Side-chain changes in a minibinder for an aminomethyltransferase folate-binding protein

The target is an aminomethyltransferase folate-binding domain-containing protein from Actinomycetota.

Target sequence: MTIIDGGYSVPGPRDRVVVEGPDARRYLHSQLSQDIEALAVGGRVLSLVLDPDGKVAALVGVTCEGDDRFVLDVDPGSGEAVAIRLLRFRLRTDASIEVLAADRARDAAEEAERIASGWPAQGSEIIPGETLAAETGVVQFAVSFSKGCYPGQELVERMDARGALPPRRIVRLEVSAGTAVGEAVMRDGERVGEITSVSGEHALARVGRAFTD

Starting binder sequence: GLEERLEALWDEYGSLNERYREVMDKIEESGGDNEELIDELERIIAEMQETFRRIKRVQAEIRRERRRRNQ

Backbone model:
Amino acid sequence: MTIIDGGYSVPGPRDRVVVEGPDARRYLHSQLSQDIEALAVGGRVLSLVLDPDGKVAALVGVTCEGDDRFVLDVDPGSGEAVAIRLLRFRLRTDASIEVLAADRARDAAEEAERIASGWPAQGSEIIPGETLAAETGVVQFAVSFSKGCYPGQELVERMDARGALPPRRIVRLEVSAGTAVGEAVMRDGERVGEITSVSGEHALARVGRAFTD
Amino acid sequence: GLEERLEALWDEYGSLNERYREVMDKIEESGGDNEELIDELERIIAEMQETFRRIKRVQAEIRRERRRRNQ
């Protein structure tokens, strides 16, 4: 069972974006969907990084290593984009941002574990600048609804309050061996979605409102 | 009613967010050191924070009214 309770993680290497300085906590709290002000030294939470229009830039883990030092972990290859997004909004802020890139991508076993757990990957389930927070399946784990303002908050809050399904969402599926990424998800002869990741008989798919298990 | 007031507050927040994005674009175009634009951005953020606090108060009122109706 995968539990997202401030400790949920995915196996394999991660890019690390190190944010350090006397303003680091306040700055990250102002930029992320999760409550960083309450994050204790040694603690880790999940957060989304959103653009102001509510589109997802990334899903990150955030570790507080000390009062002035935070590490955002993200899929291999995505650390530079996260750093660029943070640097764009670093105004009158005493905090440095450094990227420590992973030395490899996830291997096949790590990908299998990711897919089985439902973890949305950059470039597969999360298309930066296109995917909405509600589509990811991680809002209940990565968003605080009791914190102050952050970029992209309006759409997150309004969609949550309405309780409506987003037009598309990521789901876990069991599939036939040999199923390929990009393959249509069919229900009663109708295309209802598309496979986004697959490992053996386990897949993630982006499906519309018509999808039923 | 309370639902209409909530929608008006979200519309106000949305308008502030549009202004926020416009000012961010101008700051980026100016190389990030225009003090007047950064001052304006800080004012917009303060207004968004205040509007958000009002939104949360109205949401709490709506939840209280729904509990009363369900009794």

All structures here are computed models, and the binding outcomes drawn from them are predictions rather than measurements.

The first variant combines p.Tyr13Lys, p.Leu41Phe and p.Phe52Tyr, and it scores below the starting binder, which serves as the reference. On the binder's first helix, Lys13 keeps a hydrogen bond to target Gln153 but loses the tyrosine's packing against Cys149 and Glu154. On the second helix, Phe41 reaches target Phe89 and Leu91, while Tyr52 adds hydrogen bonds to Glu157 and the Lys147 backbone. Losing the ring at position 13 may outweigh these gains.

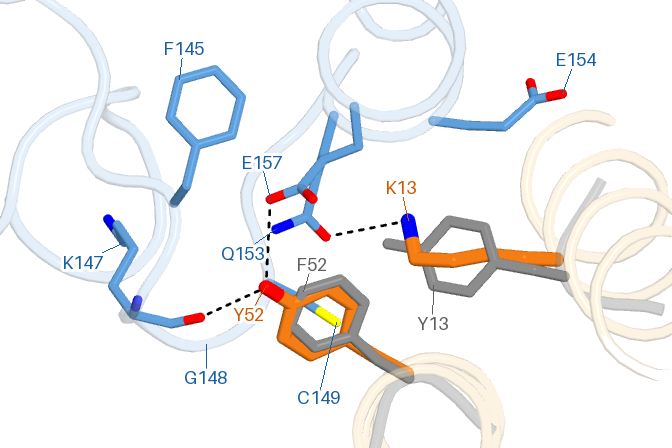
Mutations p.Phe52Tyr and p.Tyr13Lys near target Cys149, Gln153 and Glu157, with old side chains gray, new ones orange and target residues blue. In every panel, a dashed line is a polar contact in that particular model; a bond that most other predictions lack is treated as absent in the text.

With p.Trp10Tyr, p.Asn17Glu and p.Glu35Val, the design scores far below the reference. It has no reliable modelled placement, so only the old contacts can guide interpretation. Binder Trp10 lies against target Glu154, Glu157 and Arg158, Asn17 hydrogen-bonds to the Pro52 backbone, and Glu35 forms a salt bridge with Arg92. Any of these may be the critical one.

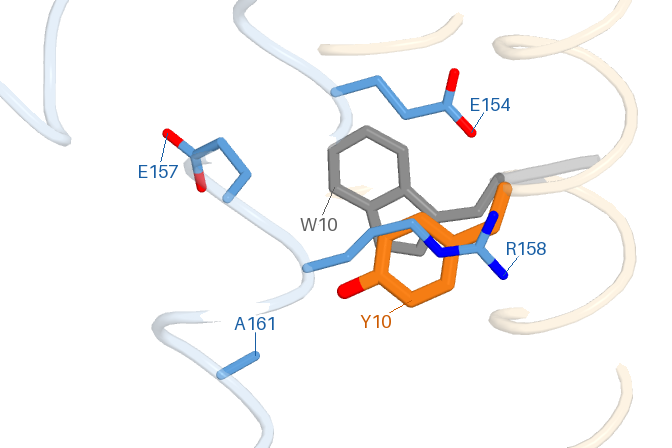
Mutation p.Trp10Tyr, overlaid on the reference pose, beside target Glu154, Glu157 and Arg158.

A variant carrying p.Trp10Tyr, p.Tyr13His and p.Asp39Leu also scores far below the reference. Again its position on the target is uncertain. Two binder rings shrink, plausibly covering less of the target helix around Glu154, and leucine cannot reproduce the salt bridge from Asp39 to target Arg92.

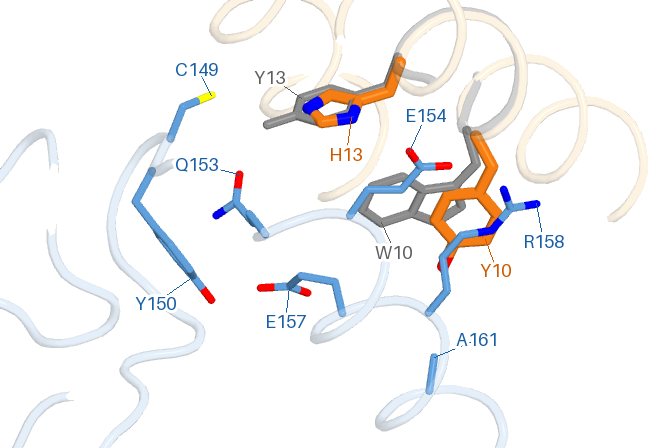
Mutations p.Trp10Tyr and p.Tyr13His, superimposed on the reference pose, near target Cys149, Glu154 and Arg158.

Introducing p.Glu7Ile, p.Glu35Leu and p.Phe52Leu gives a score far below the reference. The two glutamates take with them salt bridges to target Arg158, Arg162 and Arg92. Binder Leu52 still meets target Gly148, Cys149 and Gln153 but no longer reaches Glu157, and binder Ile27 loses target Leu91. Hydrophobic side chains seem poor substitutes for acids facing these arginines.

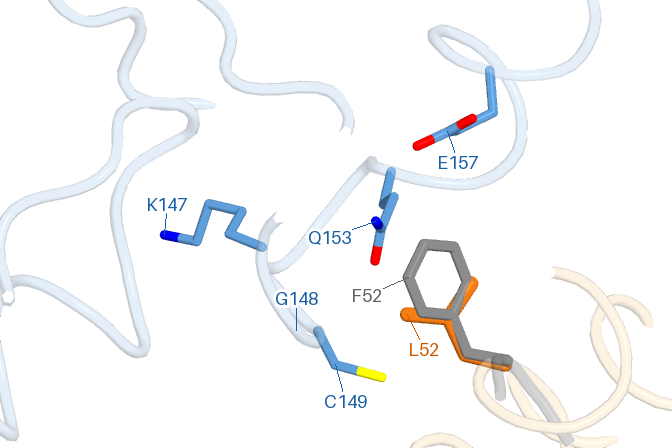
Mutation p.Phe52Leu beside target Gly148, Cys149, Gln153 and Glu157.

The combination of p.Glu35Gly, p.Gln49Arg and p.Lys56Glu scores far below the reference, and the model cannot place it confidently. In the reference, binder Gln49 rests on target Cys149, while Lys56 pairs with Glu157 and hydrogen-bonds to the Phe145 backbone. Reversing that lysine's charge could turn attraction into repulsion, and Gly35 has no side chain to offer target Arg92.

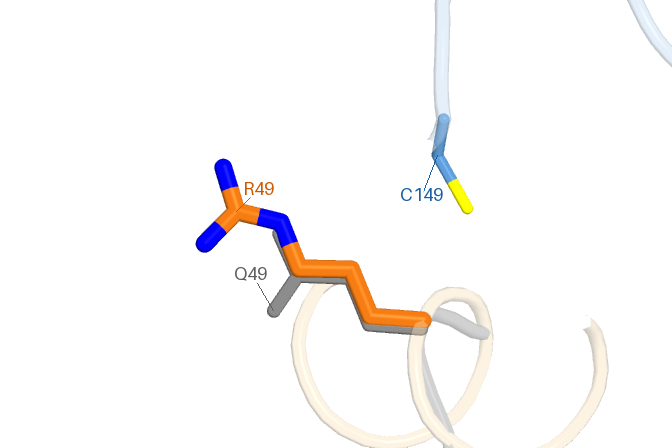
Mutation p.Gln49Arg, laid onto the reference pose, next to target Cys149.

Next come p.Asn17Met, p.Ile38Trp and p.Leu41Phe, which together score far below the reference. No dependable pose emerges. The methionine side chain cannot donate the hydrogen bond that binder Asn17 gives to target Pro52, and tryptophan may be too bulky where Ile38 lies against target Arg92.

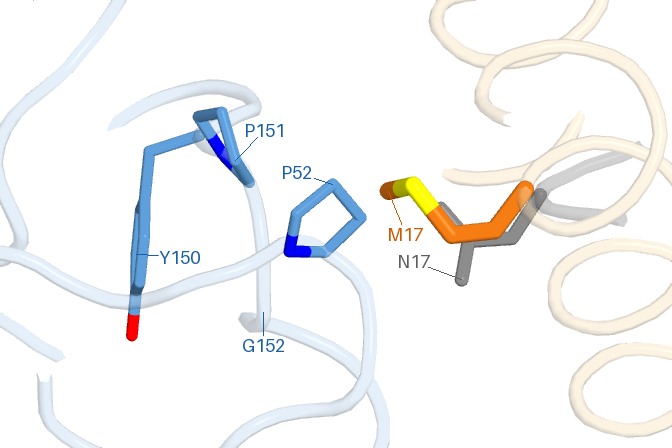
Mutation p.Asn17Met near target Pro52, Tyr150 and Pro151.

The variant with p.Gly14Leu, p.Asn17Gln and p.Tyr20Phe scores below the reference. Binder Leu14 gains packing on target Glu154, and Gln17 preserves the bond to the Pro52 backbone. However, Phe20 keeps only target Phe89, binder Arg21 also leaves Pro52, and binder Tyr13 leaves target Cys149. The larger residues at 14 and 17 may displace the first helix.

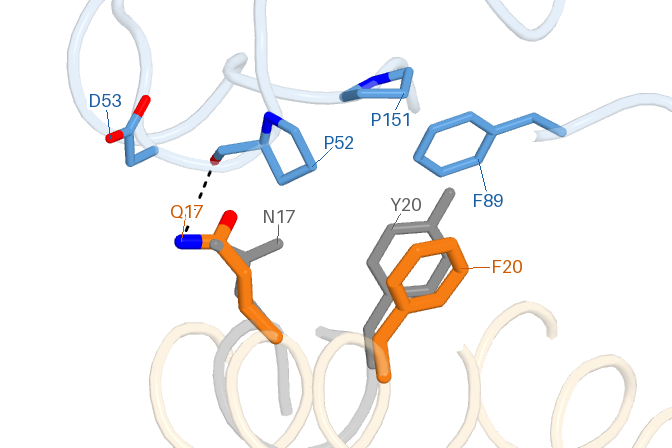
Mutations p.Tyr20Phe and p.Asn17Gln beside target Pro52 and Phe89.

Together, p.Met24Leu, p.Asp25Asn and p.Glu28Asp score about level with the reference, which is retained. Binder Leu24 packs against target Arg88 and Phe89, though not Leu91 as methionine does. Asn25 trades a salt bridge to Arg88 for a hydrogen bond, while Asp28 keeps its own salt bridge. One acid and a polar neighbor appear sufficient for this arginine.

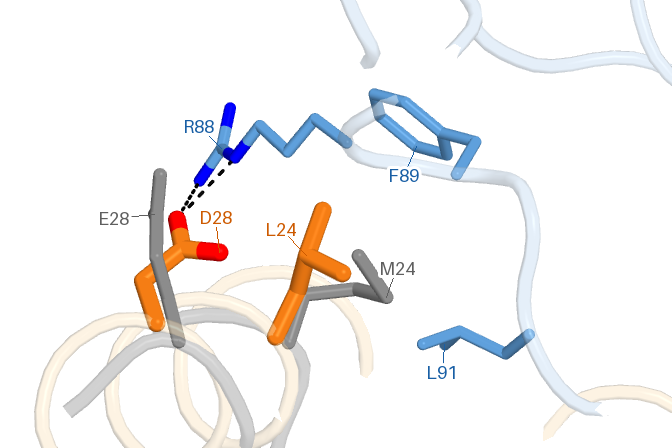
Mutations p.Met24Leu and p.Glu28Asp near target Arg88, Phe89 and Leu91.

When p.Asp11Asn, p.Asp39Leu and p.Leu41Phe are combined, the result scores far below the reference. Binder positions 11 and 39 lose their salt bridges to target Arg158 and Arg92, and binder Glu42 stops packing on Arg92. Phe41 again reaches target Phe89 and Leu91, but this apparently cannot compensate for two missing charges.

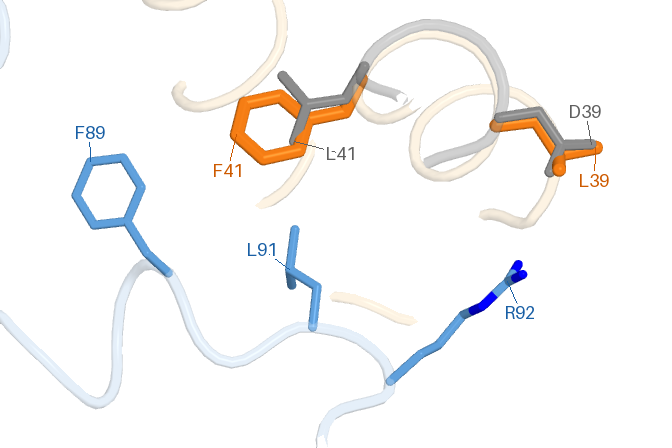
Mutations p.Leu41Phe and p.Asp39Leu beside target Phe89, Leu91 and Arg92.

A variant bearing p.Glu28Lys, p.Met48Arg and p.Phe52Leu scores far below the reference. Binder Lys28 hydrogen-bonds to the target backbone at Arg88 and Arg90, but the salt bridge is gone. Arg48, like the methionine, only grazes target Cys149, and Leu52 again falls short of Glu157. Binder Asn17 and Tyr20 lose target Pro52 and Met24 loses target Arg88, suggesting that the charge reversal may unsettle the first helix.

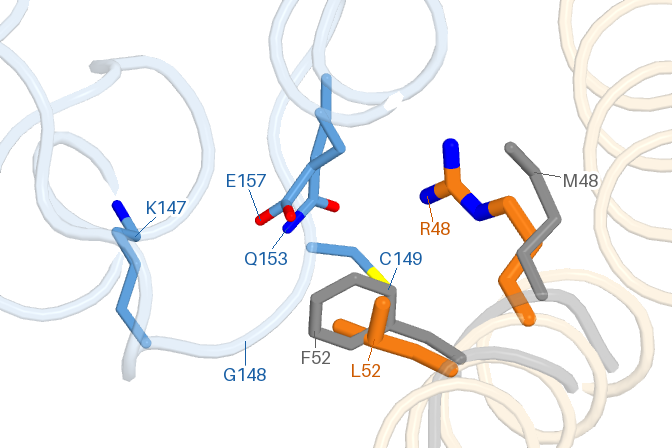
Mutations p.Phe52Leu and p.Met48Arg near target Gly148, Cys149 and Glu157.

The mutations p.Glu7Ile, p.Asn17Glu and p.Glu28Trp yield a design that scores far below the reference. Its placement is unresolved. It lacks the acids that pair with target Arg158, Arg162 and Arg88 from positions 7 and 28, and a charged glutamate cannot donate a hydrogen bond to the target's Pro52 carbonyl.

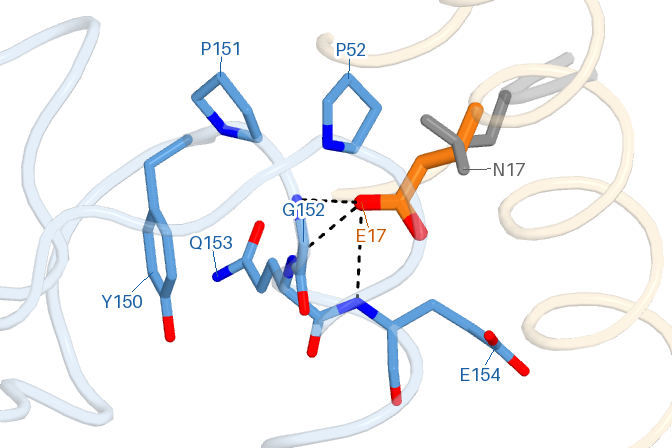
Mutation p.Asn17Glu beside target Pro52, Pro151 and Glu154.

With p.Asp11Trp, p.Asn17Tyr and p.Tyr20Val, the score falls far below that of the reference. Binder Trp11 finds no stable contact in place of the salt bridge to target Arg158. Tyr17 exchanges its hydrogen bond for packing on target Pro52 and Pro151, and the short Val20 scarcely reaches Phe89. Binder Glu42 also loses packing on target Arg92. Added bulk seems not to replace the specific polar contacts.

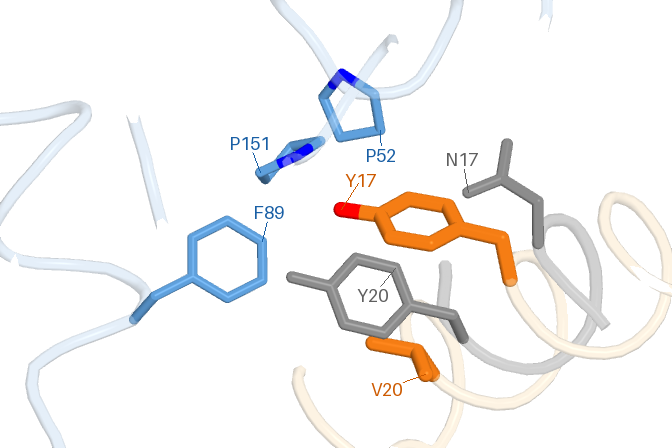
Mutations p.Asn17Tyr and p.Tyr20Val near target Pro52, Phe89 and Pro151.

The set p.Asp11Glu, p.Arg21Pro and p.Glu35Leu scores far below the reference. Binder Glu11 keeps the charge yet loses target Arg158, so side-chain length may matter, and Leu35 only brushes target Arg92. Pro21 still touches target Pro52, but binder Tyr20 no longer does, perhaps because proline distorts the helix.

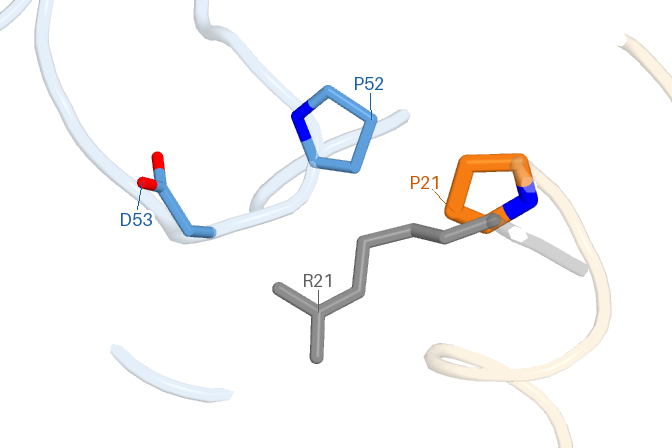
Mutation p.Arg21Pro next to target Pro52 and Asp53.

Combining p.Gly14Ala, p.Met24Leu and p.Phe52Tyr produces a variant that scores above the reference, and all three mutations are carried forward. Binder Tyr52 keeps the ring's packing on target Gly148, Cys149, Gln153 and Glu157, while adding hydrogen bonds to Gln153, Glu157 and the Lys147 backbone. Ala14 hardly contacts target Glu154 but may stabilize the helix, and Leu24 packs on target Arg88 and Phe89. The new hydroxyl is a plausible contributor, although it was also present in the first variant, where Tyr13 was missing.

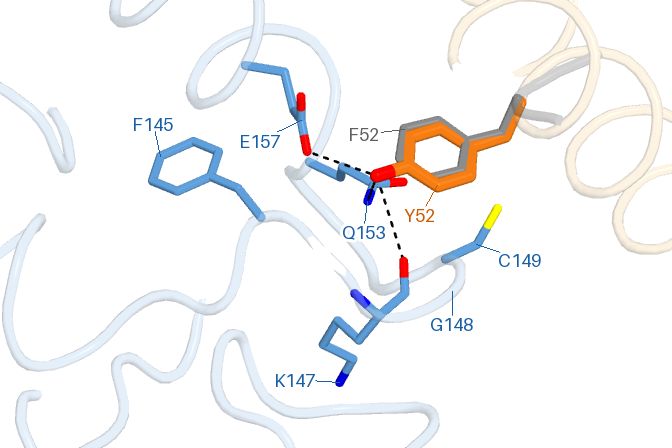
Mutation p.Phe52Tyr among target Lys147, Gly148, Cys149, Gln153 and Glu157.

On this background, p.Tyr20Met, p.Ile38Leu and p.Leu41Phe score above the reference and together become the new one. Binder Met20 gives up target Pro52 but holds Phe89, Leu38 adds Leu91 to its contact with Arg92, and Phe41 covers Phe89 and Leu91. The three appear to enclose this hydrophobic patch more fully. Every earlier variant with Phe41 scored lower, so any benefit from it seems to depend on the accompanying mutations.

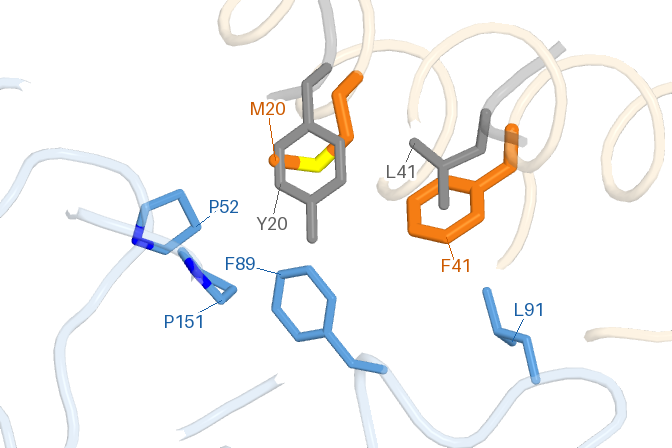
Mutations p.Tyr20Met and p.Leu41Phe near target Pro52, Phe89 and Leu91.

A variant with p.Arg21Val, p.Leu38Ile and p.Arg67Ala scores about the same as the reference and is not adopted. Binder Val21 maintains packing on target Pro52, Ile38 keeps Arg92 but loses Leu91, and position 67 has no lasting target contact in either form. This suggests that the extra contact made by Leu38 is dispensable.

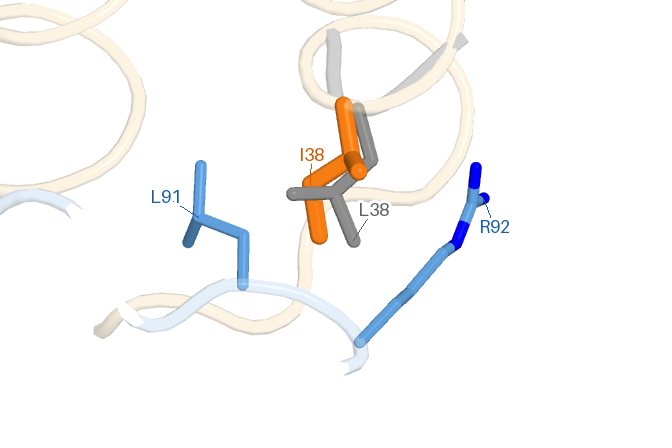
Mutation p.Leu38Ile beside target Leu91 and Arg92.

The best design therefore carries p.Gly14Ala, p.Tyr20Met, p.Met24Leu, p.Ile38Leu, p.Leu41Phe and p.Phe52Tyr. It scores far above the starting binder, and its interface is predicted with confidence.

Final binder sequence: GLEERLEALWDEYASLNERMREVLDKIEESGGDNEELLDEFERIIAEMQETYRRIKRVQAEIRRERRRRNQ

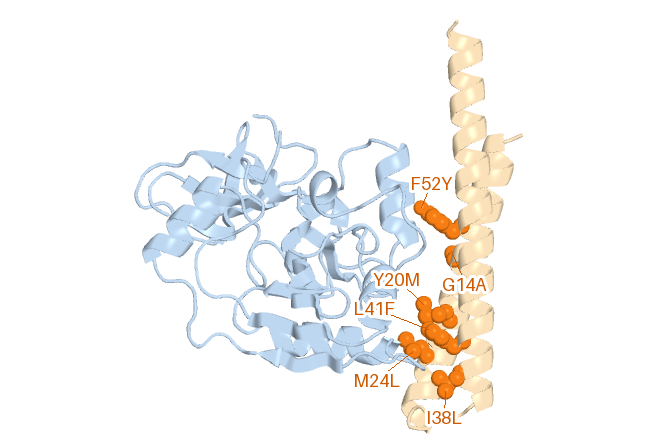
The whole final complex, with the target pale blue, the binder pale orange and side chains that differ from the start shown as orange spheres.

Because mutations were always tested in groups, individual preferences remain inferences. The predictions favor acids facing the target's arginines: binder Glu7 and Asp11 for Arg158, an acid at 28 with a polar residue at 25 for Arg88, and Glu35, Asp39 and Glu42 for Arg92. They favor the large binder rings Trp10, Tyr13 and Tyr52 against the target surface spanning Gly148 to Arg158, with Lys56 opposite target Glu157. Binder Asn17 supplies a compact hydrogen-bond donor for the target's Pro52 backbone, and a small alanine suits position 14. Around target Phe89 and Leu91, the models prefer hydrophobic binder residues: Met20, Leu24, Ile27 and Phe41, with leucine or isoleucine at 38. The changes to avoid are removing or reversing the charges at 7, 11, 28, 35, 39 and 56, shrinking the three rings, putting bulky or acidic residues at 17, and placing proline within the first helix.